Designing a minibinder against a Pseudomonas AlpA family protein

The target is an AlpA family phage regulatory protein from Pseudomonas. The site considered here spans helices, neighbouring loops and a little of a strand.

Target sequence: MSNQKKPLMTAPGFLMPWEEAKRLIDARSDATMYKYIALGFPAPLEISPRRTDGAVGKRMFVRTEVEAWIKAKLAERDAAYGRGQPA

Starting minibinder, 85 residues: SLEGLSKEEKLELFQNQHAIYTGMVRDTKNLRKEYKQELKDLQGSGDNKRMRELRSDIKFLKEFIPIYKRMSNGFARLAKAVENS

Predicted starting complex, target first:
Amino acid sequence: MSNQKKPLMTAPGFLMPWEEAKRLIDARSDATMYKYIALGFPAPLEISPRRTDGAVGKRMFVRTEVEAWIKAKLAERDAAYGRGQPA
Amino acid sequence: SLEGLSKEEKLELFQNQHAIYTGMVRDTKNLRKEYKQELKDLQGSGDNKRMRELRSDIKFLKEFIPIYKRMSNGFARLAKAVENS
């Protein structure tokens, strides 16, 4: 397979909507989402321009970054509890 | 990752991160103002659960602002270091 294909792989699924990220981490409000971002959750991308009144536009997250954050949290849990089966 | 990025690509990355966290400072301040107004509007309503949640969120949002400022300033310093390299 060559690289001459049309890129039909530009991906709506590559990005995670703001509300999906909130559900994923059980953040019931935007304030909780901001808390997690302040603690190391990935920063969002601004997909649309800010409104003329200064309100935020549409924001989304990169899915692989969110997945990496989850993976890091699992590693922290395993380290904290002395995980059982080392290599 | 940052591996293999040119000077110009690193600069753009750090400047974009700086801009994002600068926006987070503003957005956090604005959300806090909105929550303060909602709390005022709920005085005497009897919705004590929502009022308690708002007071807690207003307090925590105040704590996030300096964290976002620190992140914004950190990326600004990284961008400047790349410019000077």
């Amino acid at each position: 397979m060559s690289n001459q294909k049309k890129p039909l792989m530009t991906a709506p699924g590559f990005l995670m909507p703001w509300e999906e990220a909130k559900r994923l981490i059980d953040a019931r409000s935007d304030a909780t989402m901001y808390k997690y971002i302040a603690l190391g959750f990935p920063a969002p991308l601004e997909i649309s321009p800010r409104r003329t009144d200064g309100a935020v536009g549409k924001r989304m997250f990169v899915r692989t970054e969110v997945e990496a954050w989850i993976k890091a949290k699992l590693a922290e849990r395993d380290a904290a509890y002395g995980r059982g089966q080392p290599a | 990752s940052l591996e293999g990025l040119s000077k110009e690509e690193k600069l753009e990355l750090f400047q974009n991160q700086h801009a994002i966290y600068t926006g987070m400072v503003r957005d956090t301040k604005n959300l806090r103002k909105e929550y303060k107004q909602e709390l005022k509007d709920l005085q005497g309503s009897g919705d004590n659960k929502r009022m308690r949640e708002l007071r807690s969120d207003i307090k925590f949002l105040k704590e996030f602002i300096p964290i976002y400022k620190r992140m914004s300033n950190g990326f600004a310093r990284l961008a400047k270091a790349v410019e000077n390299s």

All structures and outcomes here are computed predictions, with nothing measured in a laboratory. Each variant is made from, and compared with, the current lead, meaning the best design so far. Mutations are always in the binder.

1. With Ile20Ser and Thr28Ser in helix 1 and Phe64Leu in helix 2, the binder is predicted to bind less tightly than the starting design. All three shrink a side chain, but neither design settles reliably on the target, so no contact explains the loss.

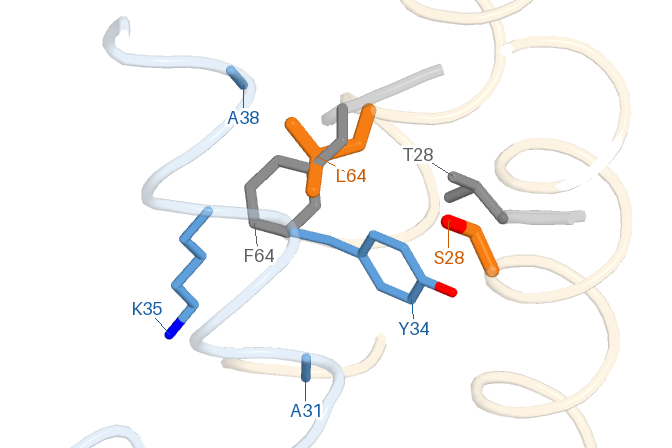
Phe64Leu and Thr28Ser near target Ala31, Tyr34, Lys35 and Ala38, with old side chains gray, new ones orange and target residues blue. Dashes in these pictures mark polar contacts in a single prediction; the discussion ignores those that don't recur across predictions.

2. The binder with Met24Lys and Asp57Phe is expected to bind less avidly than the current lead. Helix 1 gains a positive charge, and helix 2 trades an acid for an aromatic ring. The binder's placement remains too uncertain to assign a cause.

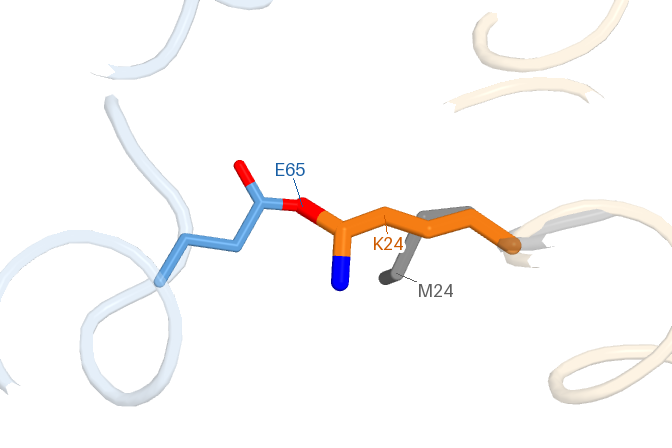
Met24Lys with target Glu65, the old binder laid onto the new pose.

3. The variant carrying Leu31His and Phe64Val is a weaker binder in the prediction. Each helix gives up some hydrophobic character, which could matter for burial against the target, although there is no dependable complex in which to check.

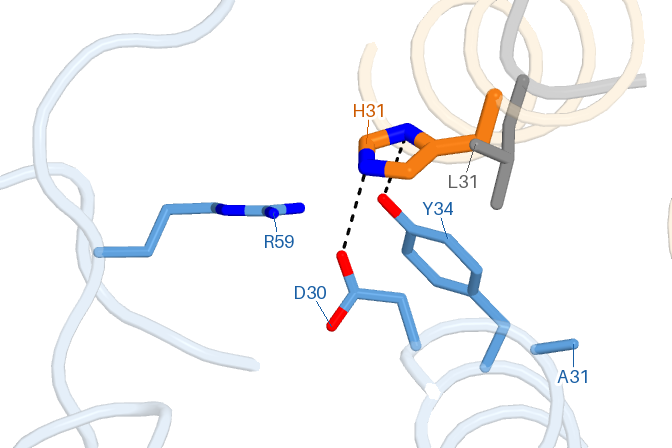
Leu31His with target Asp30, Ala31, Tyr34 and Arg59.

4. Together, Arg26Glu, Leu31Arg and Leu61Val make the predicted binding worse. Helix 1 has one charge reversed and another put in place of a leucine, while a helix 2 leucine is shortened. Again, no trustworthy contacts are available.

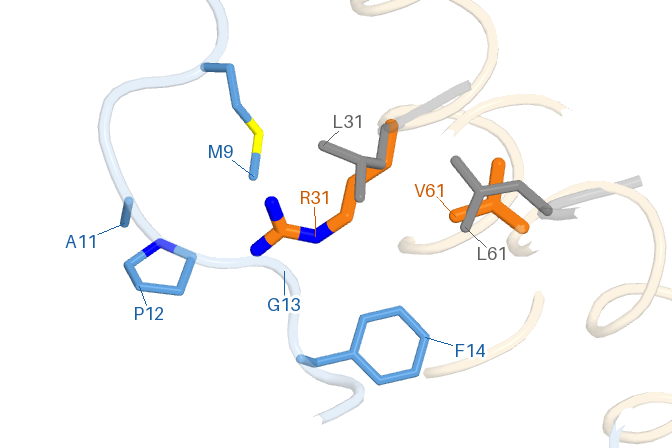
Leu31Arg and Leu61Val with target Met9, Pro12 and Phe14, the old binder laid onto the new pose.

5. Grafting Asp27Gln, Asp57Ile and Tyr68Ile onto the current lead loosens its modelled grip. Removing an acid from each helix and a ring from helix 2 leaves the binding arrangement unresolved. The starting design remains the lead.

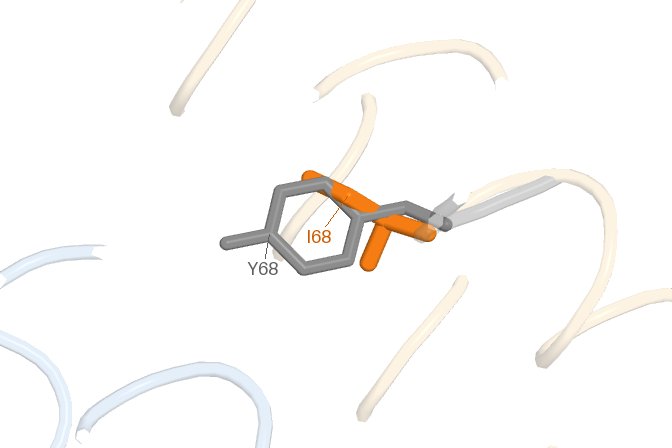
Tyr68Ile, the old binder laid onto the new pose, with no target residue close enough to draw.

6. With Arg26Trp and Tyr68Phe, the binder is predicted to bind far more tightly, and this variant becomes the current lead. A well-defined complex now appears. In helix 1, Trp26 lies against the target's loop residues Gly54 and Ala55, while in helix 2, Phe68 rests on target Tyr34, Ile37 and Ala38. That largely nonpolar patch plausibly suits phenylalanine, which has no hydroxyl to bury. Likewise, small loop residues leave room for a flat indole to approach the backbone. This comparison alone cannot divide the credit.

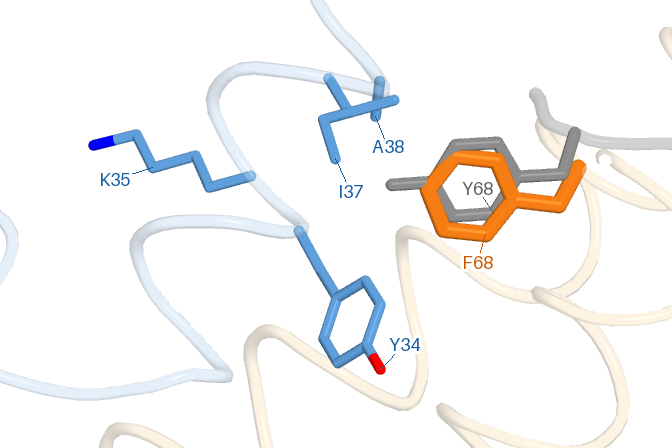
Tyr68Phe with target Tyr34, Lys35, Ile37 and Ala38.

7. The binder with Trp26Asn and Leu31Glu is expected to bind far less avidly than the current lead. Beforehand, Trp26 covers target Gly54 and Ala55, and Leu31 sits against target Asp30 and Tyr34; afterwards, the binder cannot be placed reliably. Asparagine offers less surface than tryptophan, and glutamate would bring a negative charge beside target Asp30. Either could contribute.

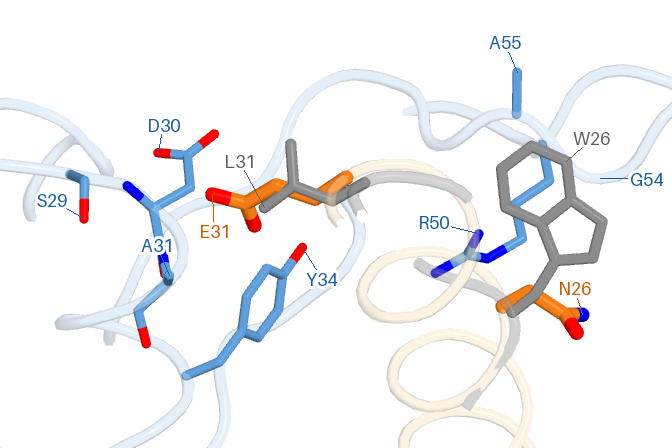
Leu31Glu and Trp26Asn with target Asp30, Tyr34, Gly54 and Ala55, the variant laid onto the earlier design's pose.

8. As a variant of the current lead, Trp26Arg is a weaker predicted binder. Packing against target Gly54 and Ala55 gives way to a positive charge near target Arg50, where repulsion is likely. The binder's Thr28 also loses its contact with target Tyr34. This variant differs from the start only by Tyr68Phe, so it separates the earlier pair: Phe68 is enough to give a defined complex, and Trp26 adds a benefit of its own.

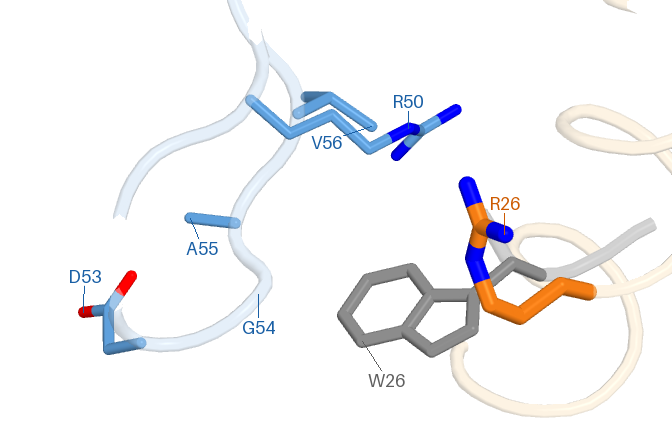
Trp26Arg with target Arg50, Asp53, Gly54, Ala55 and Val56.

9. Asp27Arg, Tyr35Ser and Phe68Tyr make the computed binding far worse. In the lead, Asp27 forms salt bridges with target Arg50 and Arg59, Tyr35 grazes target Ser29, Asp30 and Ala31, and Phe68 occupies the nonpolar patch. The variant has no dependable placement. An arginine facing two target arginines is one suspect, and the restored hydroxyl at position 68 is another, though the lost ring at 35 may also matter.

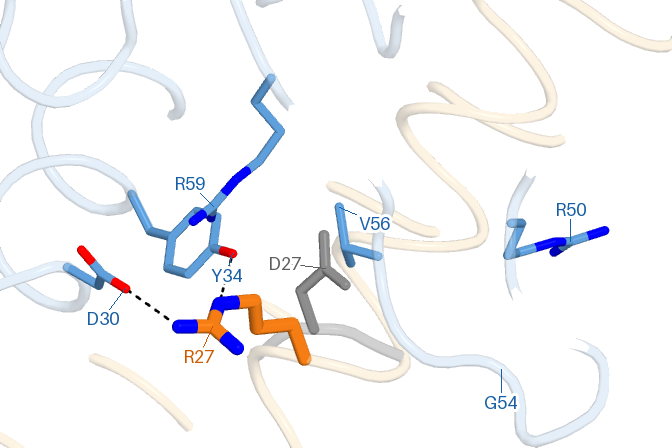
Asp27Arg with target Tyr34, Arg50, Val56 and Arg59.

10. Introducing Trp26Arg, Ile67Val and Ala79Val loosens the lead's predicted grip. In helix 2, Val67 keeps the contact that isoleucine makes with target Ala38, and position 79 has no lasting contact in either form. Arg26 again approaches target Arg50. Since that mutation is harmful alone, it probably accounts for much of the decline.

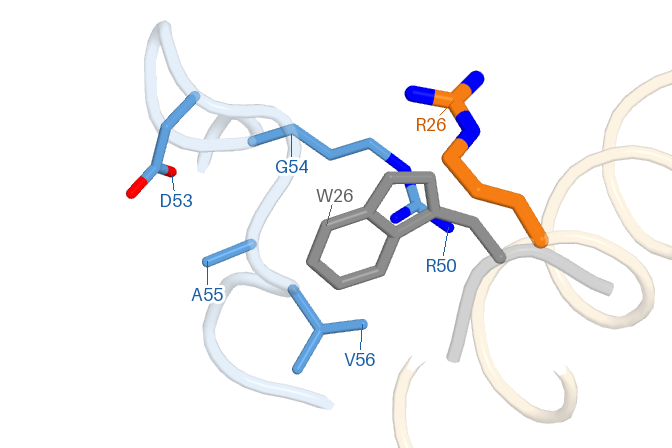
Trp26Arg beside target Arg50 and the stretch from Asp53 to Val56.

11. With Trp26Asn and Asp57Val, the binder is modelled as binding far less tightly. The lead's Asp57 hydrogen-bonds to target Ser29 and touches target Ala31; a valine side chain cannot make that bond. The indole that covers the target loop also goes, and the complex becomes uncertain. Both variants containing Asn26 fare very poorly, but each has a second mutation that may share the blame.

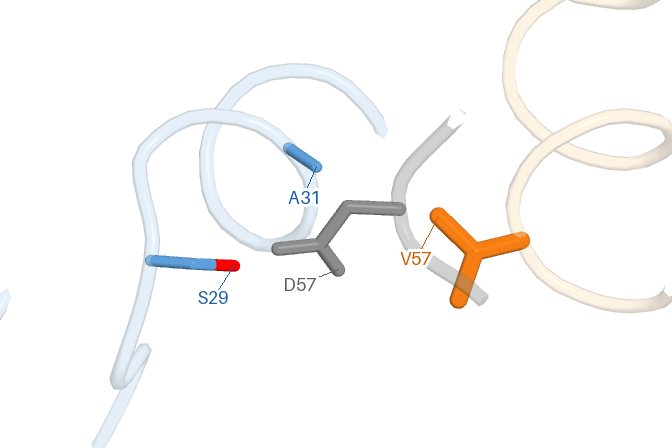
Asp57Val with target Ser29 and Ala31.

12. The binder with Met71Arg is expected to bind more avidly, and it becomes the current lead. Methionine at this helix 2 position makes no consistent contact. Arginine hydrogen-bonds to the backbone of target Ile37 and Ala38 and also leans on Ala38. Its long side chain ends in hydrogen-bond donors well suited to carbonyl oxygens, and these new bonds, right beside the Phe68 patch, are the likely source of the gain.

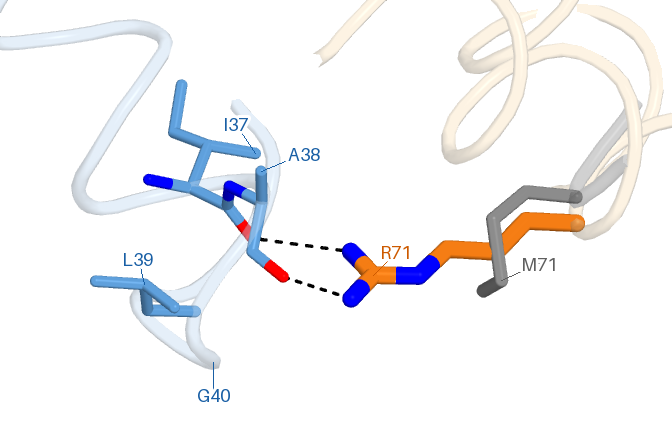
Met71Arg with target Ile37, Ala38, Leu39 and Gly40.

13. The variant combining Asp27Ala, Glu53Leu and Arg71Lys is a weaker binder by prediction. Ala27 gives up the salt bridges to target Arg50 and Arg59, keeping only light contact with Tyr34 and Arg59. Leu53, in helix 2, loses a salt bridge to target Arg28. Lys71 merely brushes target Ala38, suggesting that positive charge alone does not reproduce arginine's backbone bonds. Elsewhere, the binder's Trp26 and Asn30 gain contacts with target Val56 and Gly54, while its Gly23 and Phe68 lose theirs with target Arg50 and Tyr34. No single cause can be isolated.

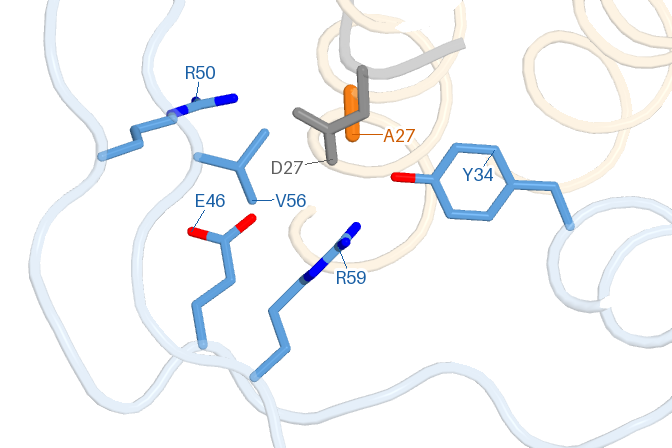
Asp27Ala with target Tyr34, Glu46, Arg50, Val56 and Arg59.

14. Ile20Ala, Gly23Ile and Leu31Ile, all in helix 1, make the predicted binding far worse. In the lead, Ile20 skims target Ala43 and Pro44, the Gly23 backbone hydrogen-bonds to target Arg50, and Leu31 lies against target Asp30 and Tyr34. The variant no longer docks convincingly. Bulk at 23 may block a close approach, or isoleucine's branching near the backbone may fit poorly at 31.

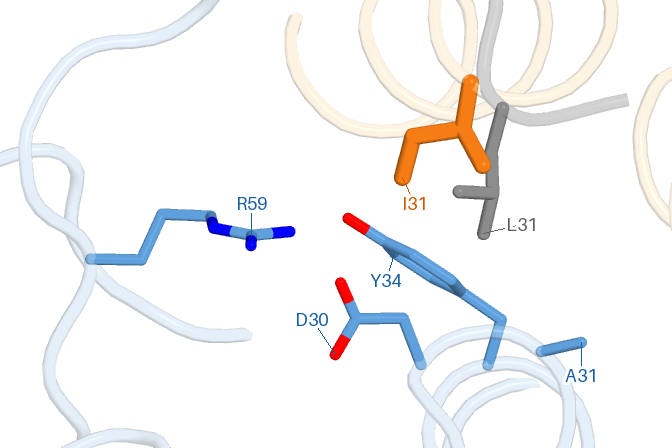
Leu31Ile with target Asp30, Ala31, Tyr34 and Arg59.

15. Grafting Ile20Ala and Asp27Gly onto the current lead improves its modelled grip, and both are carried forward. Ala20 skims target Ala43 and Pro44 much as isoleucine does. Gly27 loses the salt bridges and only grazes target Tyr34, Val56 and Arg59, but the change also removes a negative charge near target Glu46. The binder's Trp26 now meets target Arg50, and Leu31 reaches target Ala31. Meanwhile, binder Gly23, Ile67 and Phe68 lose contact with target Arg50, Ala38 and Tyr34, respectively. Relief of crowding or repulsion may outweigh these losses, but the contacts do not settle it. Alanine at 27 also removes the acid, yet belongs to a weaker variant with different accompanying mutations.

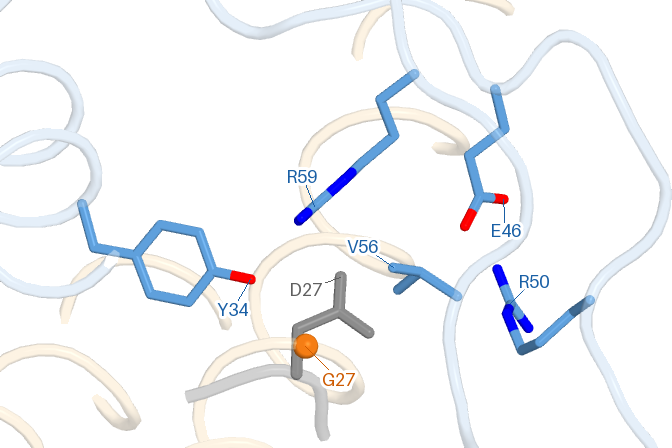
Asp27Gly with target Tyr34, Glu46, Arg50, Val56 and Arg59.

16. With Ala20Arg, Met24Val and Phe60Asp, the binder is predicted to bind more tightly, and this variant becomes the lead. Where alanine hardly reaches the target, Arg20 runs along target Ala43, Pro44 and Leu45, hydrogen-bonds to the Ala43 backbone and forms a salt bridge with target Glu65. Val24 keeps methionine's contacts with target Tyr34 and Pro44 but not Ile37. In helix 2, Asp60 gives up phenylalanine's contact with target Ala31. Target Tyr34 regains the binder's Phe68 as a partner and loses Thr28. Arg20 offers the most plausible explanation, although it is never tested alone.

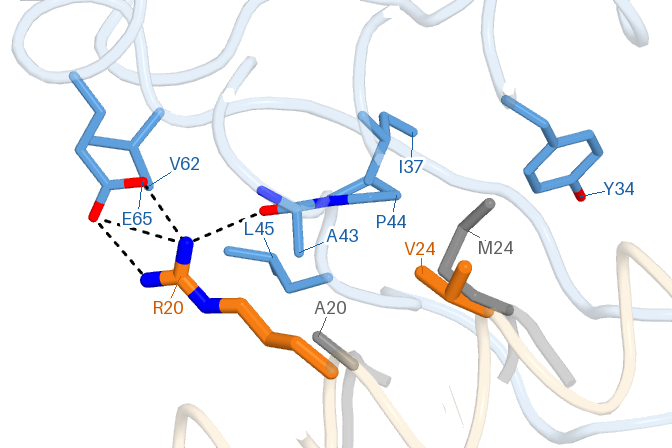
Met24Val and Ala20Arg with target Tyr34, Ile37, Ala43, Pro44, Leu45 and Glu65.

Variant 16 is the best design overall, with a confidently modelled interface and far better predicted binding than the start. Relative to that start, it carries Ile20Arg, Met24Val, Arg26Trp, Asp27Gly, Phe60Asp, Tyr68Phe and Met71Arg.

Final sequence: SLEGLSKEEKLELFQNQHARYTGVVWGTKNLRKEYKQELKDLQGSGDNKRMRELRSDIKDLKEFIPIFKRRSNGFARLAKAVENS

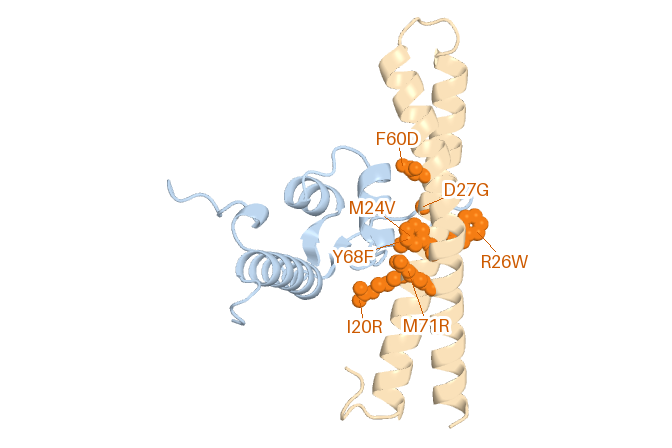
The whole final complex, with the target pale blue, the binder pale orange and side chains that differ from the start as orange spheres.

The predictions favor a binder that covers the target's helical face at Ala31, Tyr34, Ile37 and Ala38 with hydrophobic side chains. The binder's Val24, Leu31, Leu61, Phe64 and Phe68 do this, with the clearest evidence for phenylalanine over tyrosine at 68. Around them, binder Tyr35 and Asp57 touch target Ala31, and Tyr21 touches target Ala43.

At the edges, the predictions favor arginine where it can reach target backbone: at binder position 71, by Ile37 and Ala38, and probably at 20, by Ala43 and the acidic Glu65. Near target Arg50, they instead prefer tryptophan at 26, alongside glycines at 23 and 27, whose individual contributions are less certain.

The clearest thing to avoid is arginine at binder position 26. On the weaker evidence of combined mutations, the predictions also disfavor asparagine at 26, arginine at 27, bulk at 23, replacing Leu31, hydrophobic residues at 57 and shrinking Phe64.